# Fitting a minibinder to Phytoplasma dihydrofolate reductase

How does a small helical protein cover a surface where greasy side chains lie among charged and polar ones? This site on Phytoplasma dihydrofolate reductase, made mostly of strands and loops, poses that problem: burying hydrophobic groups is favorable, but taking water away from their polar neighbors has a cost. All structures and outcomes here are computed predictions, and none has been measured.

The target sequence: MISLIAAVDVNFTIGFHNRLPWHFPKDLMFFRQKTLQKNVLMGWQTYLSLKQYYGSKPFPFKDVYVASHETKNILNINVINDLIMFLKKMKYSQQDLFIIGGSQIYHQSLSYVDVMYLTHVLGRYQGDSFFPRFDYKKYVIKKKTNVDKLIFVMYQKLKNSELINYV

The starting binder, 67 residues long: MDDDVLYLNSLAQQLEQVGPDDPLGDELIKLMLKQMRKIKKKYPDVPEAFLYVVLRVIIDFLKKRNQ

In silico complex, binder last:
């Protein structure tokens, strides 16, 4: 099962200058809870941001995949140079994966995602990085939780549209 | 936009707390629909998915009423 997790503001902002434009501990706690000891996929800039945050401490993930066009050897990191082929492989083998950003990775991977965990931040922030616009009619809201100025939403992709397309 | 969105969300949270037979529910729905139209007109680029989250609250309330 391929899952995605992100926090977006009212304009789908996800970042500014390679950082979150906000600080919400309850969203950070939710992110940690969902991704703890899970396989994760991220872009290079997201990897650099996490590496800076954790310093010498290990990541709290199981297998770590980082998309990069360059061949790199990084201890305990699986560098992926063909993102689409990797996503197809993970979907075919039914392996669990969390996509954790950034903007380019979300844009390229969204069509492969079975479940989206979106935190809707009820505010407007300056941003230069955005989550892709998606067709909400292709998803059902399985769970919704309001906490302060946050709405945690679990979107599950509908499968019935694939059955309707039989010839 | 923040104040408009926060107001809409507060109406949605209030609707979640009222029972299906409470006449306050109809008034809250009316206010929510008016606020959604205001936001869409004032901010035409707002992602439809956010408005869908709020609309789902209305749909769920109406389903409870018709059970």
């Amino acid at each position: 099962m391929i899952s995605l997790i992100a926090a977006v503001d009212v304009n789908f902002t996800i970042g500014f200058h390679n950082r979150l434009p906000w600080h919400f501990p309850k969203d950070l706690m939710f992110f940690r809870q969902k991704t703890l000891q899970k396989n994760v996929l991220m872009g290079w800039q997201t990897y650099l941001s996490l590496k800076q945050y954790y310093g010498s401490k290990p990541f709290p993930f199981k297998d770590v995949y980082v998309a990069s066009h360059e061949t790199k050897n990084i201890l305990n990191i699986n560098v992926i140079n063909d993102l689409i082929m990797f996503l197809k492989k993970m979907k075919y083998s039914q392996q669990d994966l969390f996509i954790i950003g950034g903007s380019q990775i979300y844009h390229q991977s969204l069509s492969y995602v079975d479940v989206m965990y979106l935190t809707h931040v009820l505010g407007r922030y300056q941003g230069d990085s955005f989550f892709p616009r998606f067709d909400y009619k292709k998803y059902v809201i399985k769970k919704k939780t309001n906490v302060d100025k946050l709405i945690f939403v679990m979107y599950q992709k509908l499968k019935n549209s694939e059955l309707i397309n039989y010839v | 936009m923040d104040d408009d969105v926060l107001y809409l969300n507060s109406l949605a949270q209030q609707l979640e707390q009222v029972g299906p037979d409470d006449p306050l529910g109809d008034e809250l729905i009316k206010l929510m629909l008016k606020q959604m139209r205001k936001i869409k007109k004032k901010y035409p680029d707002v992602p439809e998915a956010f408005l869908y989250v709020v609309l789902r609250v209305i749909i769920d309330f109406l389903k409870k009423r018709n059970q």

The binder meets the site with its first helix, its third helix and the loop leading into the third. Each round mutates the best design so far, called the parent, and is judged against it.

## The first helix and the connecting loop

Does the Q13E variant hold onto the target as well as the starting design?

No, it is predicted to hold on less well. In the first helix, Gln13 rests against the target's Asn146. Glutamate has a similar shape but adds a negative charge, which may be unwelcome in this parent. The variant cannot be placed reliably, so the cause is uncertain.

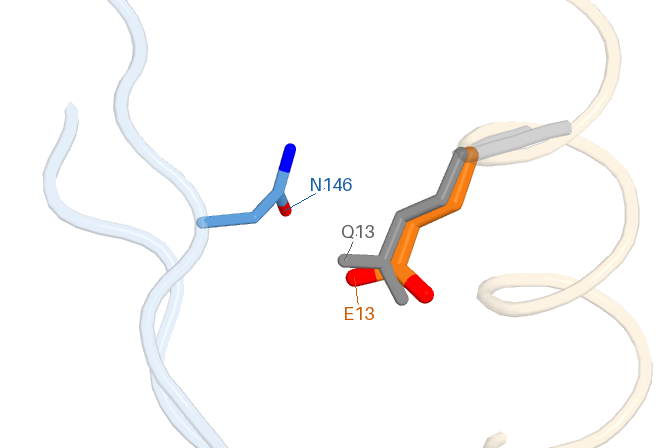
Q13E beside the target's Asn146, with the old side chain gray, the new one orange and the target residue blue. Only one of the repeated predictions is pictured each time, with dashes for its possible hydrogen bonds; the text counts only contacts that most of the models share.

Is the D2E+N9V version a better binder than the parent?

No, it is predicted to be far poorer. The binder's Asp2 lies against the target's Gly123 and Arg124, while its Asn9 touches Leu122 and hydrogen-bonds to Asn146. No convincing complex emerges after the change, and either the longer acid or the branched valine could be responsible.

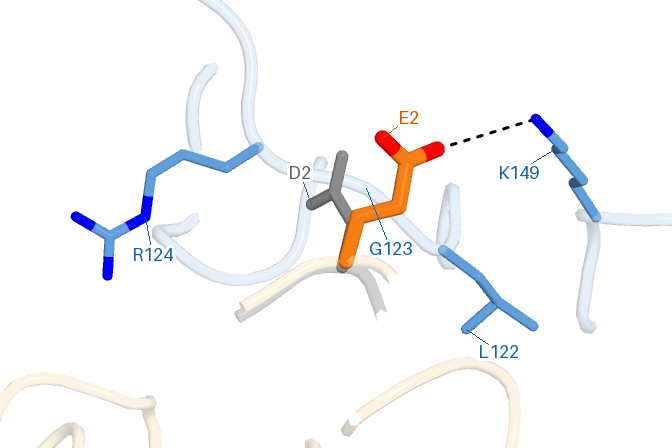
D2E with the target's Leu122, Gly123, Arg124 and Lys149.

Would you expect Y43Q to help the binder engage the target?

No, modelled engagement seems unaffected, and the parent stays. In the binder's loop, Tyr43 leans on the target's Arg124, whereas glutamine hydrogen-bonds to it. One interaction appears to substitute for the other.

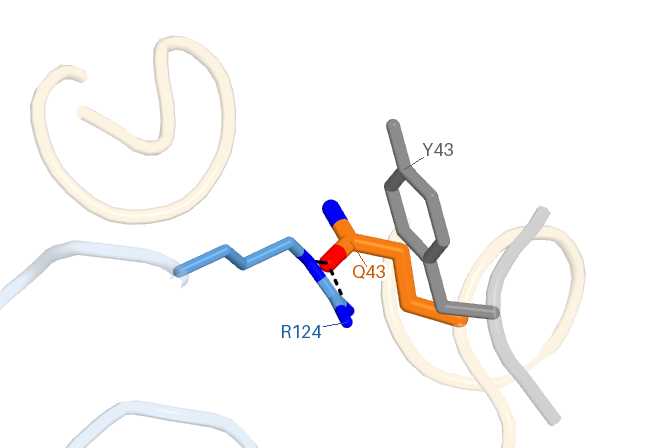
Y43Q beside the target's Arg124.

What is the verdict on D45L: tighter, looser or the same?

About the same, by prediction, so it is not kept. Both residues at this loop position make a backbone hydrogen bond to the target's Arg133. That bond needs no particular side chain, which may explain why such different chemistry is tolerated.

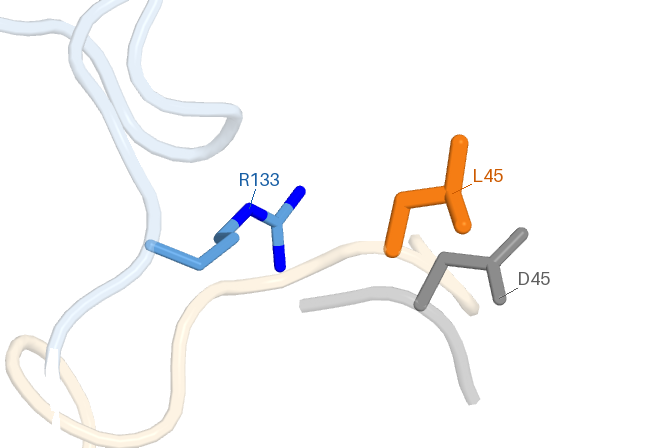
D45L beside the target's Arg133.

Does the L6T variant grip as well as the parent?

No, its computed grip is weaker. Leu6, in the first helix, nestles against the target's Leu122 and Lys149. Threonine is shorter and more polar and may cover that patch poorly, though the variant gives no dependable pose to inspect.

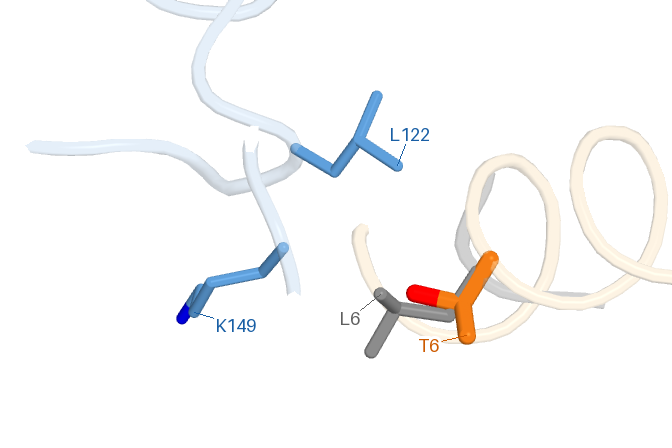
L6T with the target's Leu122 and Lys149.

Does P47S make a better binder?

Yes, it is predicted to be better, and it becomes the parent. The loop's Pro47 sits against the target's Asn11, Phe12 and Arg133. Serine keeps the Phe12 contact and meets the target's Val10, forming a hydrogen bond between the backbones. Proline has no amide hydrogen to donate, so freeing the backbone is a plausible cause. The binder's Arg56 also gains a hydrogen bond to the target's Tyr166.

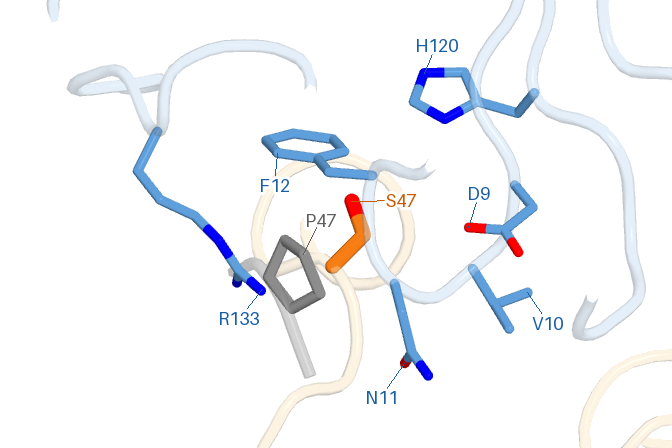
P47S with the target's Val10, Asn11, Phe12 and Arg133.

## Along the rim of the interface

Should V5W+E16Q+R56Y help engagement?

No, the set is expected to hinder it. In the first helix, tryptophan at position 5 trades the target's Leu122 for Arg124, and Gln16 loses glutamate's salt bridge to the target's Lys144. In the third, Tyr56 reaches Lys144 but gives up arginine's hydrogen bonds to the target's Tyr166 and Val167 backbone. Any of these losses could matter.

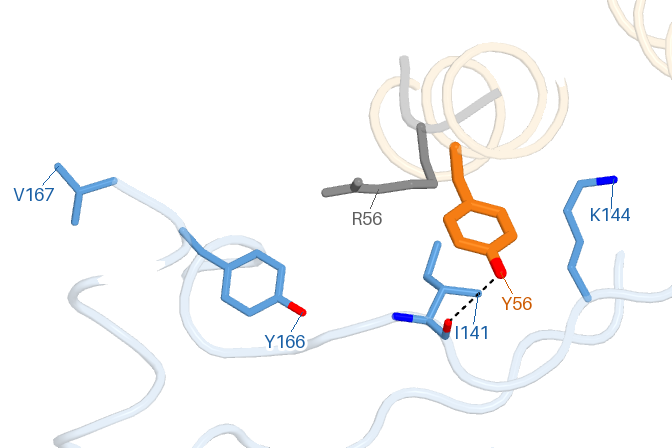
R56Y with the target's Ile141, Lys144, Tyr166 and Val167.

Is binding tighter, looser or the same with V46L+I59F?

Looser, in the prediction. Leucine in the loop settles against the target's Val10, which Val46 only grazes, but the binder's Met1 and Ser47 lose their packing there. Phe59, in the third helix, has no lasting target contact, like the isoleucine before it. Crowding around Val10 is possible, as is an effect on the binder's fold.

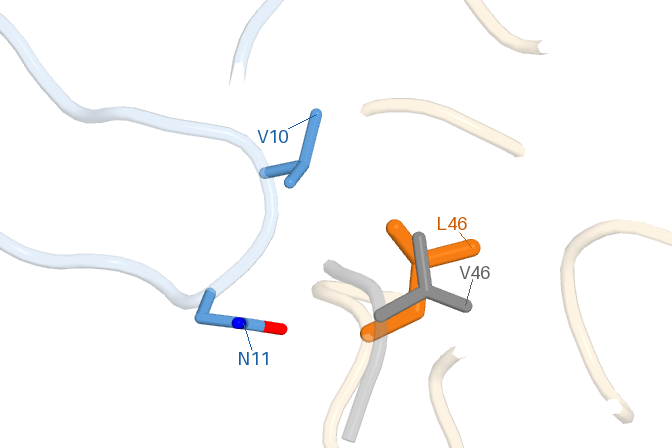
V46L with the target's Val10 and Asn11.

Does the M1I+Q13R variant still hold on as well as before?

Yes, and it is predicted to hold even better, so both mutations carry forward. Ile1 meets the target's Val10 and Arg124 as methionine does, and Arg13 stays against the target's Asn146. These unchanged partners do not explain the gain.

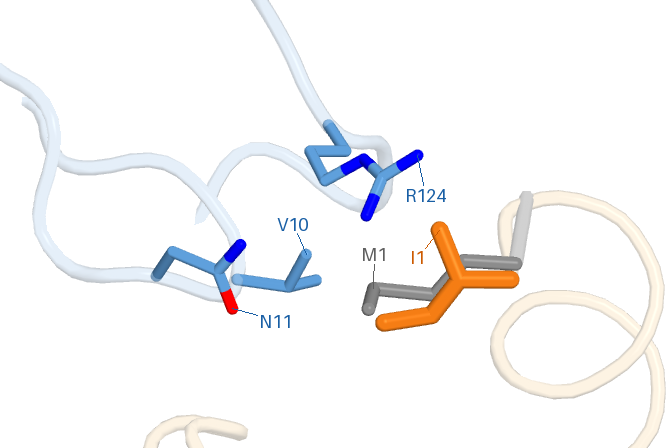
M1I with the target's Val10, Asn11 and Arg124.

Is the D2P+E16K+D45E+R56Q version the better binder?

No, it is computed to be far poorer, with no trustworthy placement. Lys16 puts a positive charge where glutamate pairs with the target's Lys144, and Gln56 shortens a side chain that reaches the target's Tyr166. Proline replaces Asp2, which hydrogen-bonds to the target's Arg124 backbone, while Glu45 lengthens the loop's acid. Charge repulsion is a reasonable suspect, but no mutation is isolated.

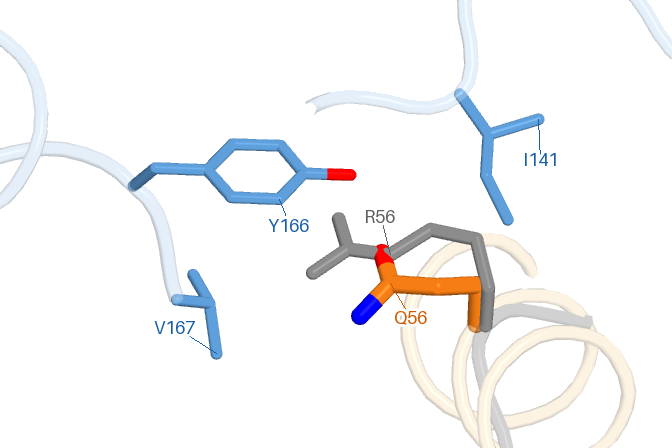
R56Q, with the variant laid onto the earlier design's pose, near the target's Ile141, Tyr166 and Val167.

Would you expect L6I+D45E+E48D to help?

No, predicted engagement is about unchanged, and the parent stays. Glu45 forms a salt bridge with the target's Arg124 in place of the backbone bond to Arg133, and Asp48 keeps the third helix against the target's Tyr136. Ile6, however, loses the target's Lys149 and only brushes Leu122. Gains and losses may cancel, or each may be small.

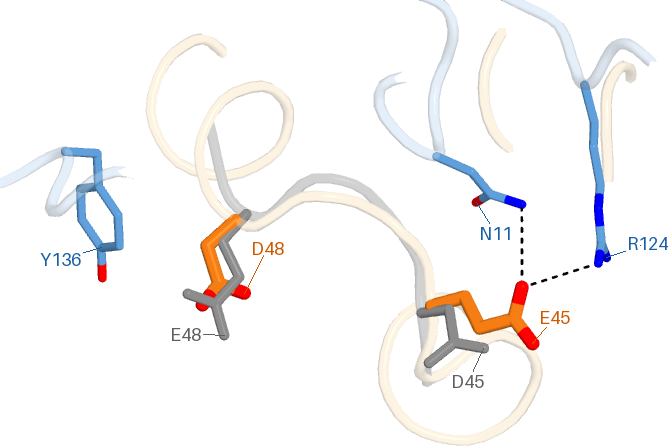
D45E+E48D with the target's Asn11, Arg124 and Tyr136.

## Where the helices face the target

What is the verdict on N9I?

Far looser predicted binding, with no reliable pose. The binder's Asn9 touches the target's Leu122 and hydrogen-bonds to Asn146. Isoleucine cannot make that bond and, like the valine tried earlier, branches right beside the backbone. That shared shape may fit badly here, so the result need not mean that the bond is essential.

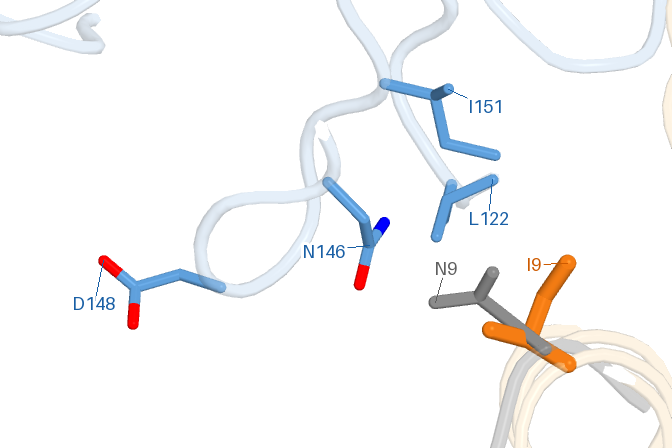
N9I with the target's Leu122, Asn146, Asp148 and Ile151.

Does the V5I+A49W variant keep its hold?

No, its modelled hold is far weaker, and its position is unresolved. The binder's Val5 lies on the target's Val10 and Leu122, while Ala49, in the third helix, fits against the target's Phe12 and Phe134. Tryptophan probably needs more room than this spot offers, although the smaller enlargement at position 5 could contribute.

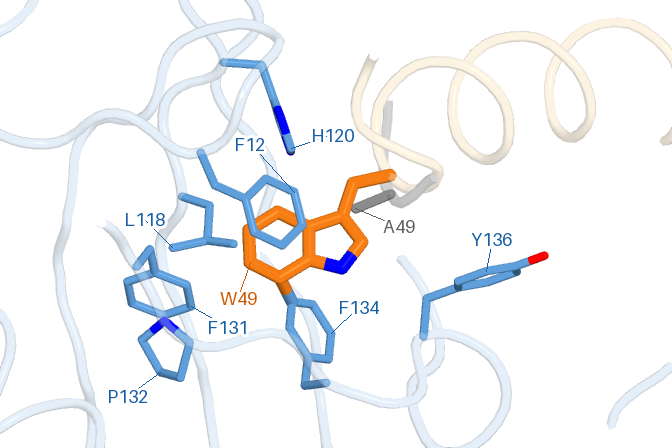
A49W with the target's Phe12, His120, Phe134 and Tyr136.

Does L6I alone make a better binder?

No, the two are predicted to be on par, so leucine stays. Ile6 again draws back from the target's Lys149 and skims Leu122. Taken with the threonine result, this suggests that hydrophobic character matters more here than the exact contacts.

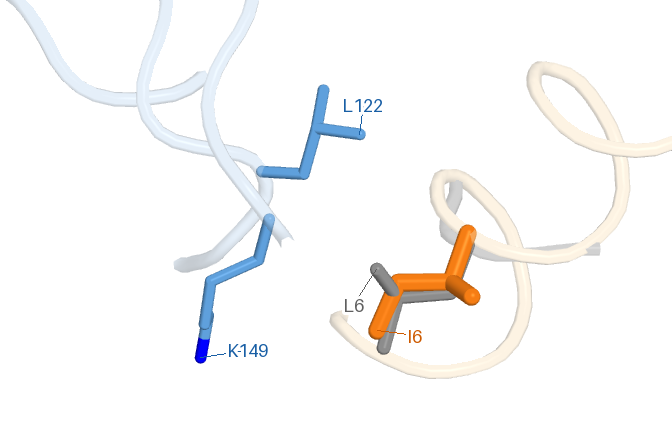
L6I with the target's Leu122 and Lys149.

Should L6K+V46A+F50Y+V57E help the binder engage?

No, the set is expected to hinder it greatly, and no credible complex is found. Lys6 brings a charge, and Tyr50 a hydroxyl, to positions that cover the target's Leu122. Ala46 and Glu57 replace valines with only glancing contacts. Burying polar groups may be the cost, but the mutations cannot be judged separately.

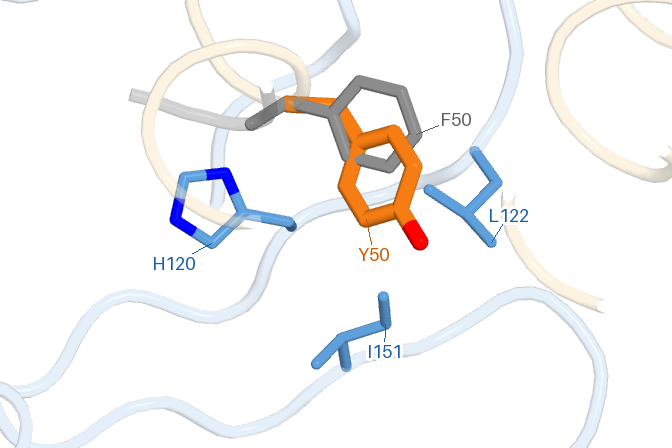
F50Y with the target's His120, Leu122 and Ile151.

## Around the target's Tyr136, Asn146 and Arg124

Does E48D+Y52G+V54H leave binding tighter, looser or the same?

Tighter, by prediction, and this becomes the parent. All the mutations lie in the third helix. Asp48 stays on the target's Tyr136, and His54 comes just within reach of its Ile151. Gly52 gives up tyrosine's packing against the target's Tyr136, Ile141 and Tyr155, along with hydrogen bonds to Tyr166 and the Tyr139 backbone. The binder's Val46 and Phe50 now press on the target's Val10, hinting at a shifted fit, but the contacts do not readily explain the improvement.

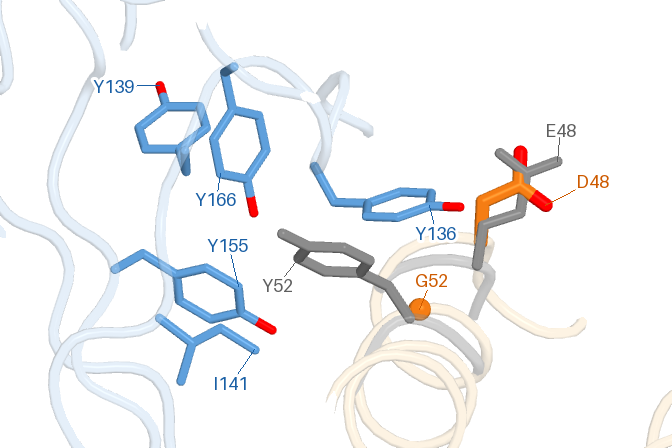
E48D+Y52G with the target's Tyr136, Tyr139, Ile141, Tyr155 and Tyr166.

Does the D4E+L6I+R13E+D45E variant hold on as well as its parent?

Yes, and even better in the model, so the whole set is kept. Glu45 adds a salt bridge to the target's Arg124 while retaining the backbone bond to Arg133. Glu4 makes no persistent contact, Ile6 eases off the target's Leu122, and Glu13 stays on its Asn146. The bridge may help, yet it also appears in an earlier round with no net gain. Glu13 is unfavorable in the starting design, so context seems to matter.

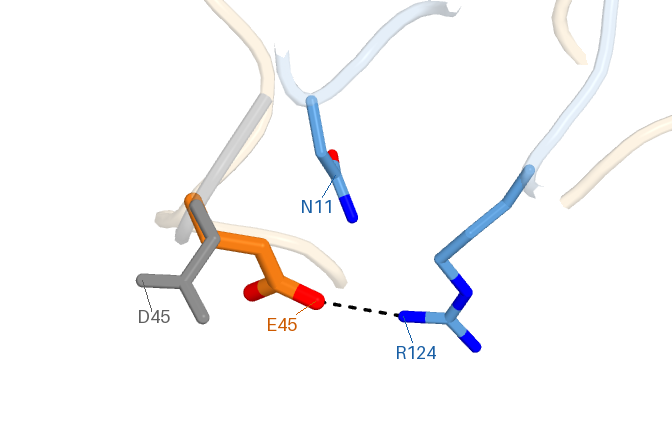
D45E with the target's Asn11 and Arg124.

Is the I1E+N9A version a better binder than the parent?

Yes, it is the better binder by prediction, and it carries forward. Glu1 loses the target's Val10 and scarcely reaches Arg124, while the binder's Val46 and Tyr43 take up packing on those residues. Ala9 keeps the target's Leu122 but loses Ile151 and the hydrogen bond to Asn146, so that bond is dispensable here. Small, helix-friendly alanine may fit where branched residues do not, though Glu1 could share the credit.

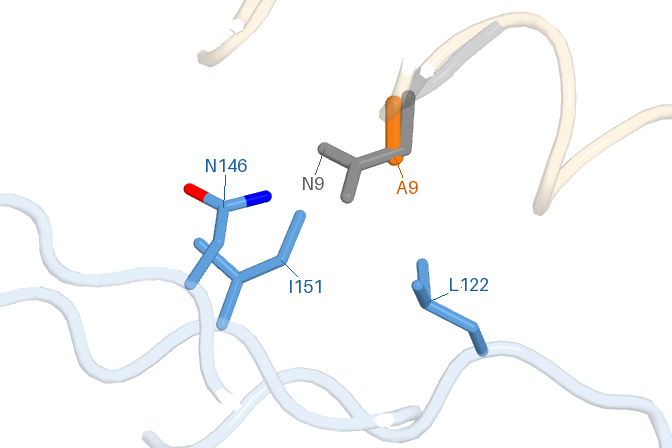
N9A with the target's Leu122, Asn146 and Ile151.

Would you expect D2H+D48E to help engagement?

No, the pair is predicted to hinder it, and the parent stays. His2 keeps the target's Gly123 and meets Tyr125, but loses aspartate's hydrogen bond to the Arg124 backbone. Either acid at binder position 48 rests on the target's Tyr136, making position 2 the likelier, though unproven, cause.

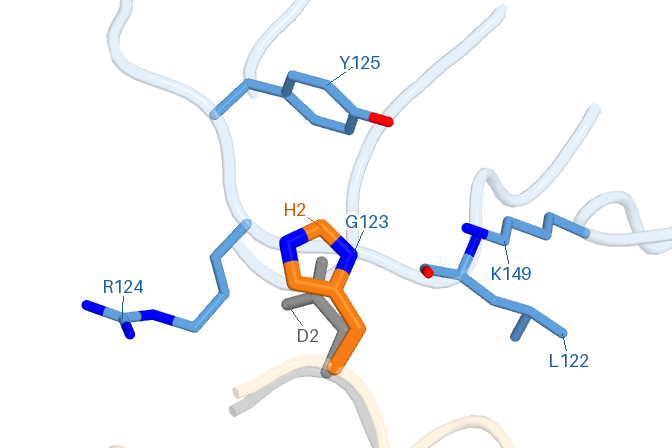
D2H with the target's Gly123, Arg124 and Tyr125.

## The whole interface

The best design overall comes from the I1E+N9A round. It has a confidently modelled interface and is predicted to bind far better than the start, from which it differs by M1E+D4E+L6I+N9A+Q13E+D45E+P47S+E48D+Y52G+V54H.

Its sequence: EDDEVIYLASLAEQLEQVGPDDPLGDELIKLMLKQMRKIKKKYPEVSDAFLGVHLRVIIDFLKKRNQ

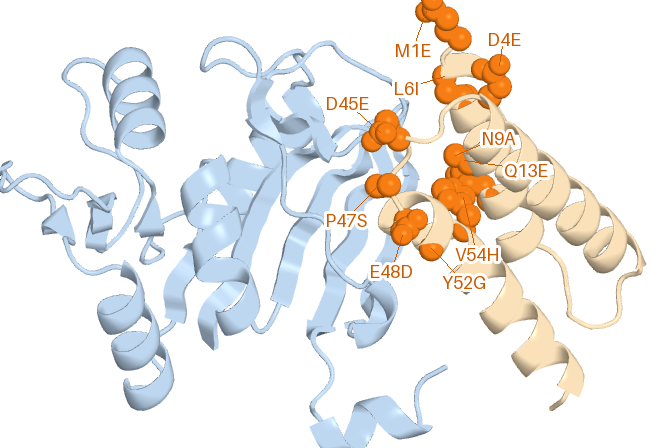
The final complex, with the target pale blue, the binder pale orange and side chains that differ from the start as orange spheres.

What does this target want from a binder?

The predictions favor a compact hydrophobic center, with the binder's Val5, Ala9 and Phe50 covering the patch formed by the target's Val10 and Leu122, and a small Ala49 against the target's Phe12 and Phe134. Binder position 6 accepts leucine or isoleucine. In the loop, they favor a residue 47 whose backbone can hydrogen-bond to the target's Val10, and P47S is the only improvement traced to a single mutation.

Around that center, the favored design places polar side chains: Asp2 at the target's Arg124 backbone, Glu16 at its Lys144, Asp48 at its Tyr136 and Arg56 at its Tyr166. Binder positions 43 and 45 are more permissive, and position 52 need not be aromatic.

The predictions argue most directly against threonine at binder position 6 and isoleucine at position 9. With less certainty, because the mutations come in groups, they also discourage valine at 9, bulk at 49, added polarity at 50, charge reversal at 16, and replacing Asp2 or Arg56.